The target is a phosphohistidine phosphatase from Gammaproteobacteria, an enzyme that removes phosphate from phosphorylated histidine. The sequence may be one domain of it.

Target: MKTLYLLRHAKSSHDDDSLDDFDRPLSKRGKRDAVAVASVIEKHCSAVEHIFSSPAKRCRSTIKRVRNALDAPSGELTLDDALYSFDHNDLLNWLKDRDTRLQCILLVGHNPALEDLLEVLTGQGHRHFPTAGFAELQLKVEYWDQIRAGCADLIHFDSPKDLPA

The binder is a 73-residue helical miniprotein.

Starting design: MPRSRNEEALLAGVEYALRRIERDPDVRRAVSPRDRRRLARARRLLAAGRIGSREYRRAQRILNRLFREYFDI

The two are predicted to dock like this:
């Protein structure tokens, strides 16, 4: 059985029309939410072996703030260009290629890829995946290349909207 | 010819926006018929690998407004 954590980047700023998407920064709210979600991650991600993130600025900034707010080491971080994707099929193919020795990973990415991936993996219908949202999935597979529709149980789903003040 | 990283992101944003316009009345009311046609044109040009800078920036401005008010990628 494999454990997959999903983290959507925190809220980005769209105030500067001259920026390309890759370079869009976090908003002030997004910076606070990234720190706030770290407590949720710390409670649930005690065994994360490796963090893989989209290299987009908003993803890098989110995971940097999360890691800085954690009390314990969070494993190795890899920025992977393949995770700068908005299509859940790219994420499925990427997951299937993971080193089978990894049992527990965290993926930092984008919508709609993340919410569509969550729907496919759980088979539980559409669920909105908010910015700084966090999901814990138990994948009922032995190897990453066995991932298929409906192979996951959704164990936990939180976001900053659901956190105590 | 493959699309650039920025063109891939714009295409994904345009497709997501058109999906939301179809499915969400609040988003649909927020987008003029003219801006909906501009997004549809941008999708076609991106798919063909033929978007020019003017059409790219126009689509990006429409998306940035929608992303600020209704959703994000």

All of this is computed, not measured: the poses are models, and each verdict on binding is an in silico prediction read from a model's score for the interface.

The starting design lays two helices and its C-terminal tail on the target. On helix 1, R5 packs on target F22 and Y84, N6 hydrogen-bonds to target D20, A9 and A12 lie against target F86, Y16 packs on target P112 and hydrogen-bonds to target E115, and R19 forms a salt bridge with target D116. On helix 4, R61, N64, F67 and R68 gather around target D17 and H14. In the tail, D72 hydrogen-bonds to target R8, S12 and H14, while I73 pairs through its backbone with target H9 and H110.

Each variant below is built on the baseline, the best design so far, and replaces it only if predicted to bind better.

## Variant 1: R5S, R19N, Q60M

Problem: Predict the direction in which R5S and R19N on helix 1, together with Q60M on helix 4, shift affinity for the target.

Solution: Downward; affinity likely drops by a large margin, and the baseline stays. R5 packs on target F22 and Y84, R19 pairs with the acid D116, and Q60 only grazes target R24. The model cannot place this variant reliably, so its new contacts are unknown. Serine is probably too short to cover the two aromatics as arginine does, but with three substitutions made together the blame cannot be divided.

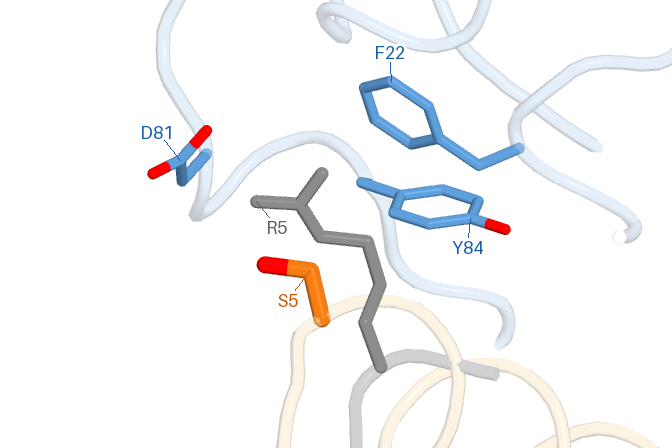
Close-up of R5S with target residues F22, D81 and Y84; the old side chain is gray, the new one orange and the target's residues blue. Each close-up shows one of several predicted models, with close polar atoms joined by dashes; a bond that most other predictions lack is treated as absent in the text.

## Variant 2: R19Y

Problem: Would one anticipate the R19Y variant, changed towards the far end of helix 1's contact surface, to bind the target less well than the baseline?

Solution: No, comparable binding is anticipated, and the baseline stays. R19 forms a salt bridge with target D116; Y19 has no lasting contact with the target. An uncharged tyrosine cannot replace that ion pair, so the bridge presumably adds little to the predicted binding.

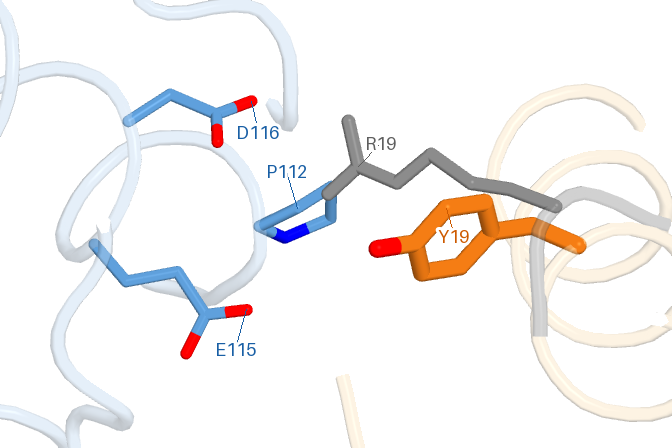
Close-up of R19Y with target residues P112, E115 and D116.

## Variant 3: Y16P

Problem: Is the Y16P variant, altered within helix 1, a stronger or weaker binder than the baseline?

Solution: Weaker, by a wide predicted margin; the baseline stays. Y16 packs its ring on target P112 and hydrogen-bonds to target E115. Proline offers neither the ring nor the hydroxyl, and it tends to disrupt a helix, which may disturb the neighbouring contacts too. No trustworthy pose emerges to show what remains.

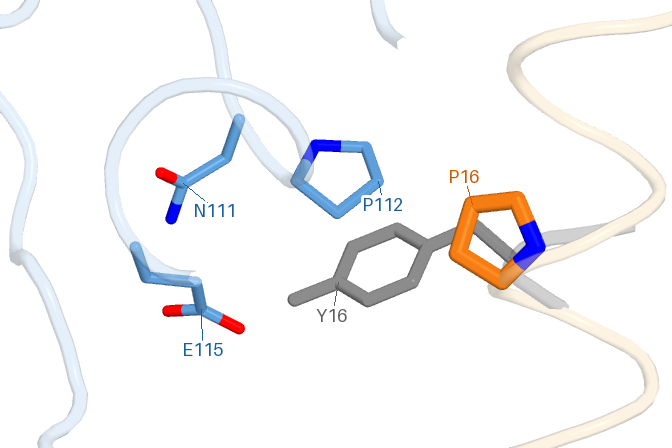
Close-up of Y16P, laid onto the earlier design's pose, with target residues N111, P112 and E115.

## Variant 4: Y16D

Problem: Does Y16D, at the same helix 1 position, confer improved recognition of the target?

Solution: No, predicted recognition worsens greatly, and the baseline stays. Again the packing on target P112 and the hydrogen bond to target E115 are at stake, and again the model settles on no dependable placement. Aspartate lacks the aromatic ring and brings a negative charge towards the acids E115 and D116, a likely mismatch.

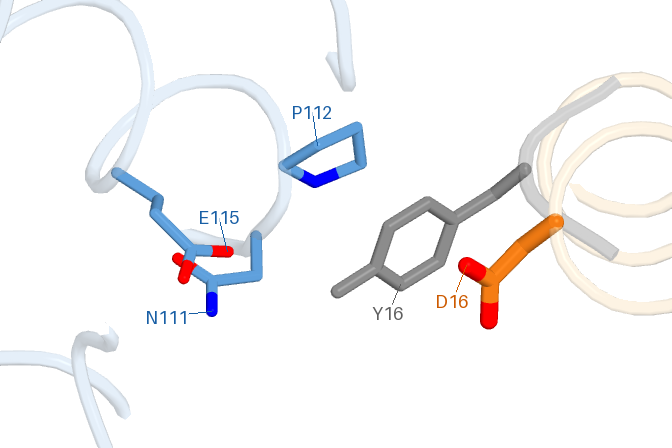
Close-up of Y16D with target residues N111, P112 and E115.

## Variant 5: D72T

Problem: Would D72T, in the C-terminal tail, likely compromise the hold of the binder on the target?

Solution: Yes, it is predicted to compromise it, and the baseline stays. D72 bonds through its backbone to target R8, and through its side chain to S12 and H14. Threonine can still hydrogen-bond but carries no charge, which probably suits this polar pocket with its basic R8 and K11 less well. The variant's own pose is too uncertain to confirm this.

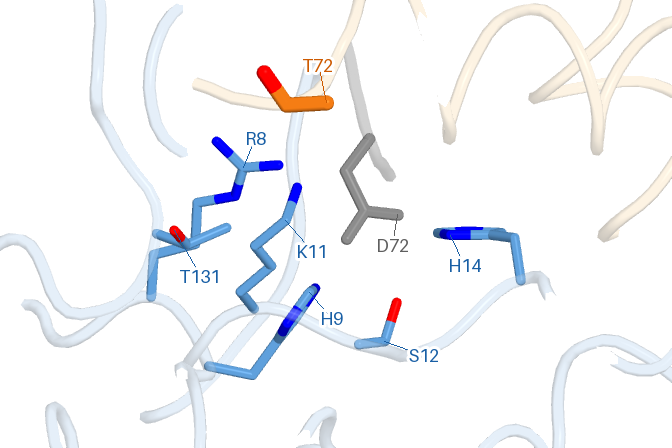
Close-up of D72T, laid onto the earlier design's pose, with target residues R8, H9, K11, S12, H14 and T131.

## Variant 6: R19A, Q60A, D72S

Problem: I was wondering whether you might tell me if combining R19A on helix 1, Q60A on helix 4 and D72S in the tail makes this a weaker binder of the target.

Solution: Yes, a much weaker binder, by prediction; the baseline stays. The substitutions remove the R19 bridge to target D116, the slight touch of Q60 on target R24, and the acid that bonds with target S12 and H14. Serine, like threonine, is polar but uncharged, so the loss at position 72 may matter, though the trio hides each share and the pose is unreliable.

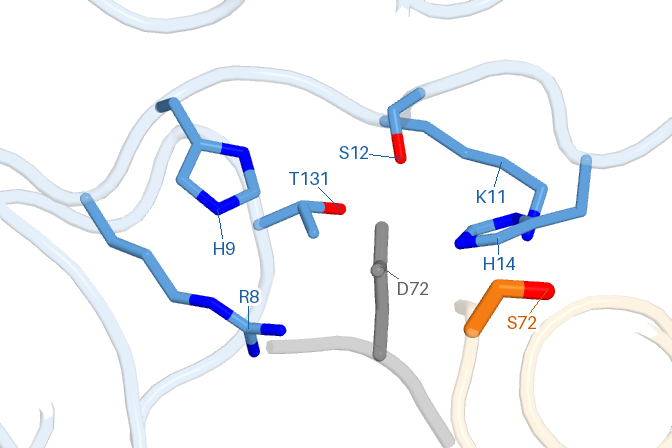
Close-up of D72S, laid onto the earlier design's pose, with target residues R8, H9, K11, S12, H14 and T131.

## Variant 7: E8K

Problem: Predict the direction in which E8K, on helix 1, shifts affinity for the target.

Solution: Upward; affinity likely rises, and this variant becomes the baseline. E8 has no lasting contact, whereas K8 comes just within reach of target D81. Exchanging a negative charge for a positive one near an acid is plausibly favorable, though so faint a contact explains the gain only in part.

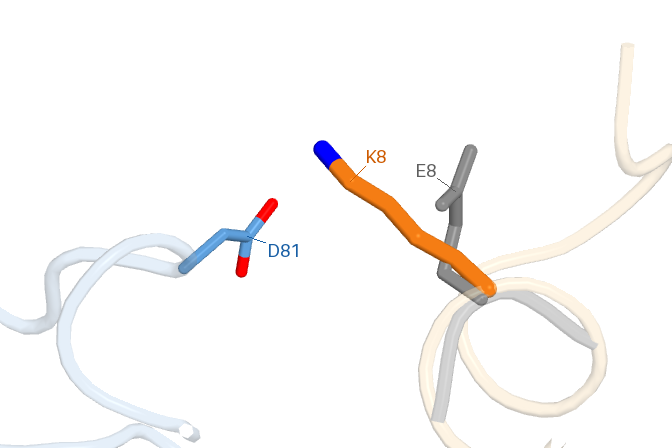
Close-up of E8K, with the old binder laid onto the new pose, and target residue D81.

## Variant 8: A9P, A47R, F67M

Problem: Would one anticipate the variant with A9P on helix 1, A47R on helix 3 and F67M on helix 4 to bind the target less well than the baseline?

Solution: No; better binding is anticipated, and this variant becomes the baseline. P9 packs on target D21 and F86, where A9 lay against F22 and Y84. M67 moves to target H14, leaving D21 and F86, while R47 touches nothing. Elsewhere, K8 gains a hydrogen bond to the backbone of target Y84 and D72 a salt bridge with target R24, but R5 loses F22. The helix appears to settle differently; which substitution is responsible cannot be told.

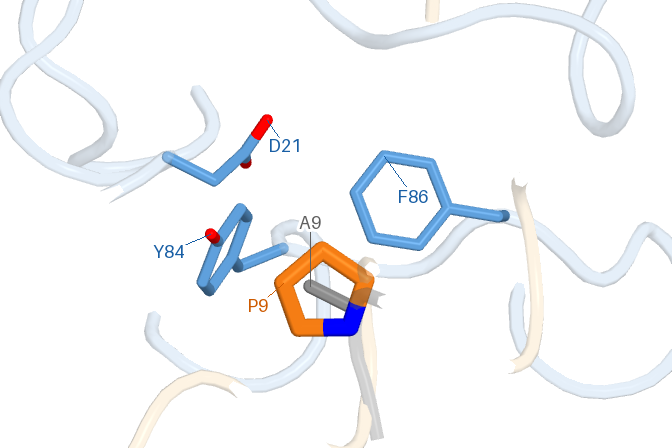
Close-up of A9P, with the old binder laid onto the new pose, and target residues D21, Y84 and F86.

## Variant 9: P9A, F71I, D72E

Problem: Is the variant with P9A on helix 1 and F71I and D72E in the tail a stronger or weaker binder than the baseline?

Solution: Stronger, by prediction, and it becomes the baseline. A9 keeps the packing on target D21 and F86, and R5 regains F22 and Y84. E72 retains the bonds to target R8 and S12 and adds packing on H9, K11, S12 and T131, though the bridge to R24 goes, as does R68's packing on H14. Glutamate keeps the acid on a longer arm, which may explain its wider reach. I71, like F71, has no lasting contact, and the three effects remain entangled.

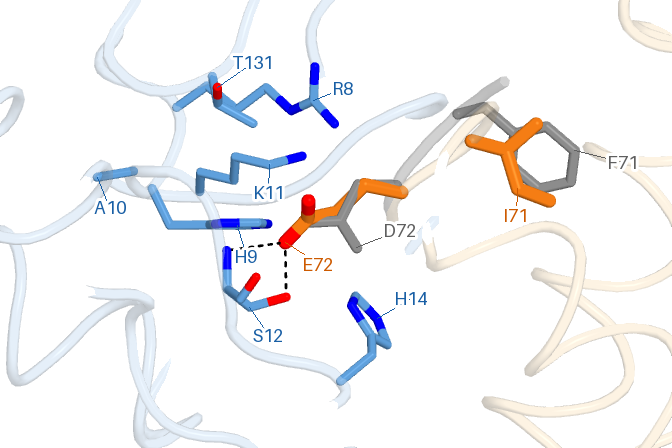
Close-up of D72E and F71I with target residues R8, H9, A10, K11, S12, H14 and T131.

## Variant 10: Y56A

Problem: Does Y56A, on helix 4, confer improved recognition of the target?

Solution: No; predicted recognition is unaffected, and the baseline stays. Neither the tyrosine nor the alanine has a lasting contact with the target, so removing the large side chain probably costs the interface nothing.

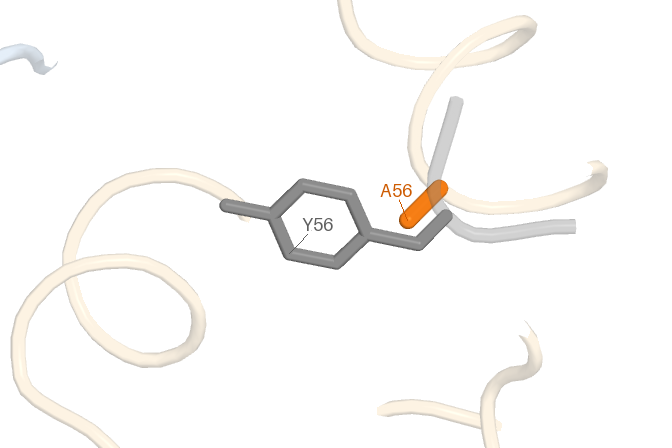
Close-up of Y56A, with no target residue close enough to be drawn.

## Variant 11: R5M, M67Q, I73V

Problem: Would R5M on helix 1, M67Q on helix 4 and I73V at the C-terminus, taken together, likely compromise the hold of the binder on the target?

Solution: Yes, the hold is predicted to weaken greatly, and the baseline stays. M5 keeps target Y84 but loses F22. Q67 still packs on target H14 and adds hydrogen bonds to H14 and K11. V73 keeps its backbone bonds to target H9, R58 and H110 and its packing on F86. These contacts look nearly intact, so they do not account for so large a drop, and no single substitution can be blamed.

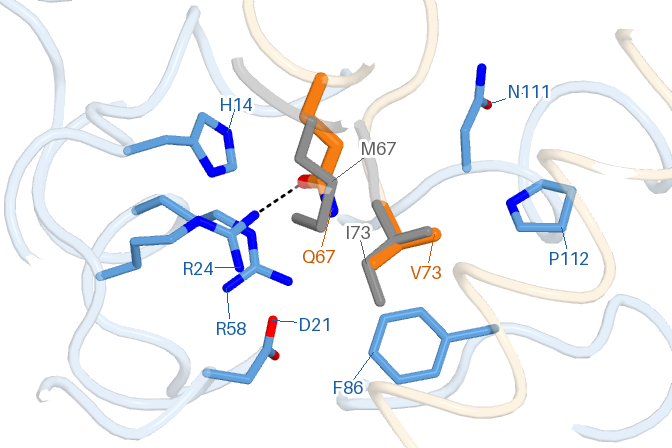
Close-up of I73V and M67Q with target residues H14, D21, R24, R58, F86, N111 and P112.

## Variant 12: R68K

Problem: I was wondering whether you might tell me if R68K, near the end of helix 4, makes this binder a weaker binder of the target.

Solution: Not weaker, just equivalent, by prediction; the baseline stays. R68 hydrogen-bonds to the backbone of target H14, while K68 only skims K11 and H14. The positive charge survives, and the lost bond seems to count for little.

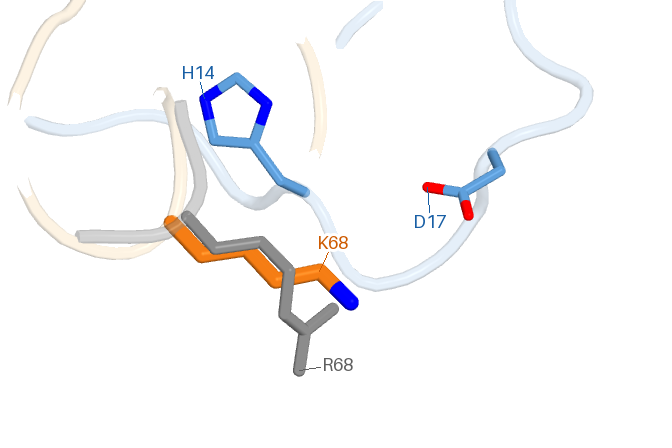
Close-up of R68K with target residues H14 and D17.

## Variant 13: E7Q

Problem: Predict the direction in which E7Q, on helix 1, shifts affinity for the target.

Solution: Neither direction; affinity is likely unchanged, and the baseline stays. Neither side chain has a lasting contact with the target, so trading the charge for a neutral amide of similar size has little to act on.

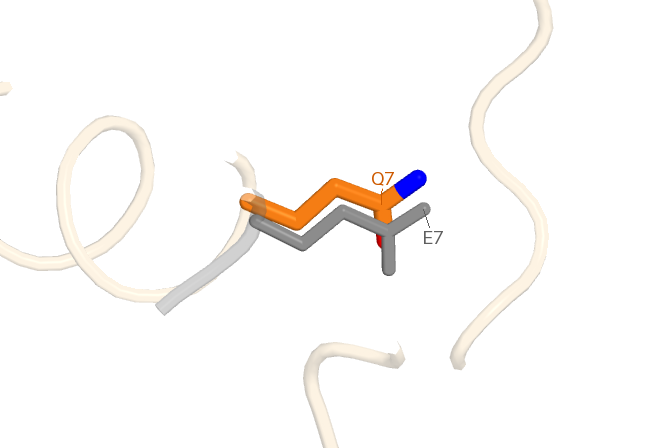
Close-up of E7Q, with no target residue close enough to be drawn.

## Variant 14: A12G

Problem: Would one anticipate the A12G variant, trimmed on helix 1, to bind the target less well than the baseline?

Solution: No; better binding is anticipated, and this variant becomes the baseline. A12 packs on target F86, and G12 barely meets it. Meanwhile K8 gains packing on target S85 and E72 on R8, while R19 loses a bridge to E115. The smaller residue may let the helix sit more comfortably against the bulky F86, though the contacts alone do not prove it.

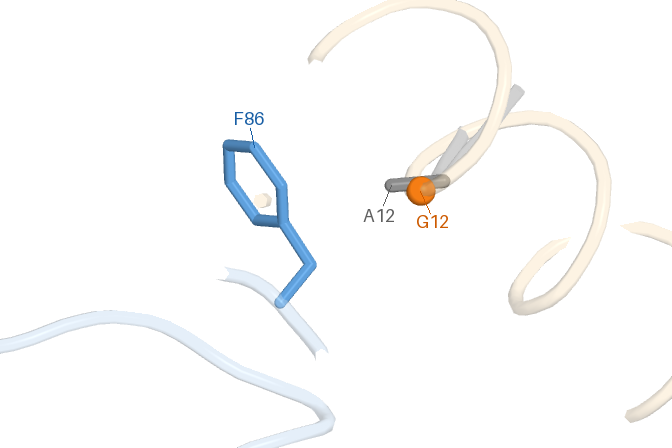
Close-up of A12G with target residue F86.

## Variant 15: E72Y

Problem: Is the E72Y variant, changed in the tail, a stronger or weaker binder than the baseline?

Solution: Weaker, by a wide predicted margin; the baseline stays. E72 bonds with target R8 and S12 and packs on R8, H9, S12 and T131; Y72 only brushes R8 and K11. K8 also loses its contacts with target Y84 and S85. New contacts from R23 to target H126 do not compensate. A bulky, uncharged ring probably cannot replace the acid here.

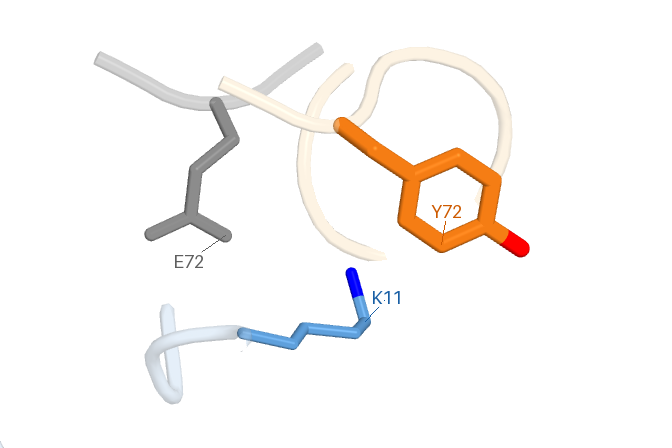
Close-up of E72Y, with the old binder laid onto the new pose, and target residue K11.

## Variant 16: A9I

Problem: Does A9I, on helix 1, confer improved recognition of the target?

Solution: No, predicted recognition worsens greatly, and the baseline stays. I9 touches more than A9 does, adding target Y84 to D21 and F86. Yet R5 loses F22 and N6 loses its hydrogen bond to target D20. The larger side chain probably crowds the helix away from its better contacts.

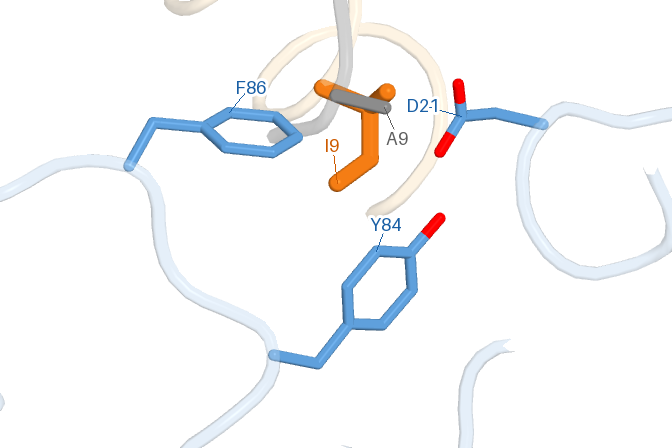
Close-up of A9I with target residues D21, Y84 and F86.

## Variant 17: G12D, R19K, N64Q

Problem: Would G12D and R19K on helix 1, with N64Q on helix 4, likely compromise the hold of the binder on the target?

Solution: Yes, severely, by prediction; the baseline stays. D12 hydrogen-bonds to the backbone of target F86 but sits close to the like-charged D90. K19 loses the bridge to target D116, and Q64 trades D17 for the backbone of L19. The whole pose shifts: R5 and K8 find new salt bridges with target D81 and D90, but K8 leaves Y84 and S85. Charge repulsion at D12 may contribute, though the three substitutions cannot be separated.

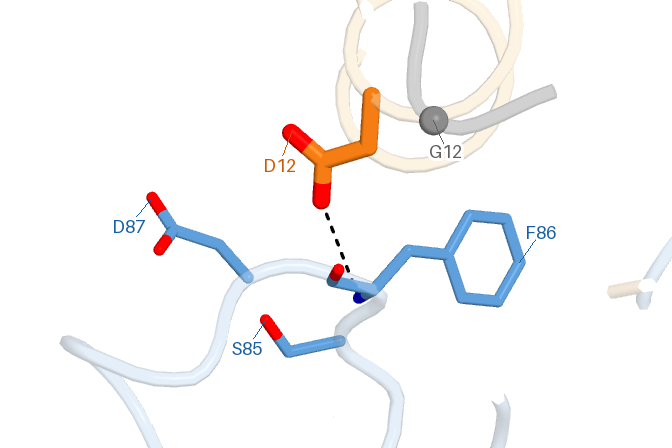
Close-up of G12D with target residues S85, F86 and D87.

## What this target wants from a binder

The best design overall is the A12G variant. It differs from the start by E8K, A12G, A47R, F67M, F71I and D72E, and is predicted to bind far better.

Final design: MPRSRNEKALLGGVEYALRRIERDPDVRRAVSPRDRRRLARARRLLRAGRIGSREYRRAQRILNRLMREYIEI

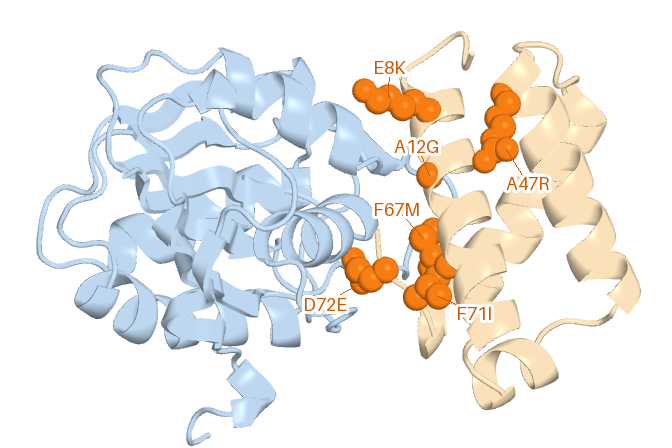
The whole final complex, target pale blue and binder pale orange, with the side chains that differ from the start as orange spheres.

The predictions favor a slim helix 1 against target F86: alanine at position 9, where isoleucine fares far worse, and glycine at 12. Beside them, lysine at 8 suits the acidic D81 and the backbone of Y84. Position 16 wants tyrosine's ring near target P112; proline and aspartate both fare far worse.

In the tail, position 72 wants an acid beside target R8 and S12. Threonine and tyrosine each weaken the prediction alone, serine does so in company, and glutamate's advantage over aspartate comes only within a trio. Arginine at 5 covers target F22 and Y84, but its replacements were never tried alone, so its importance is probable rather than shown.

Positions 7, 19, 56 and 68 tolerate the single changes tried. What to avoid is bulk at position 9, lost aromaticity at 16 and an uncharged residue at 72; an acid at 12, near target D90, is also suspect.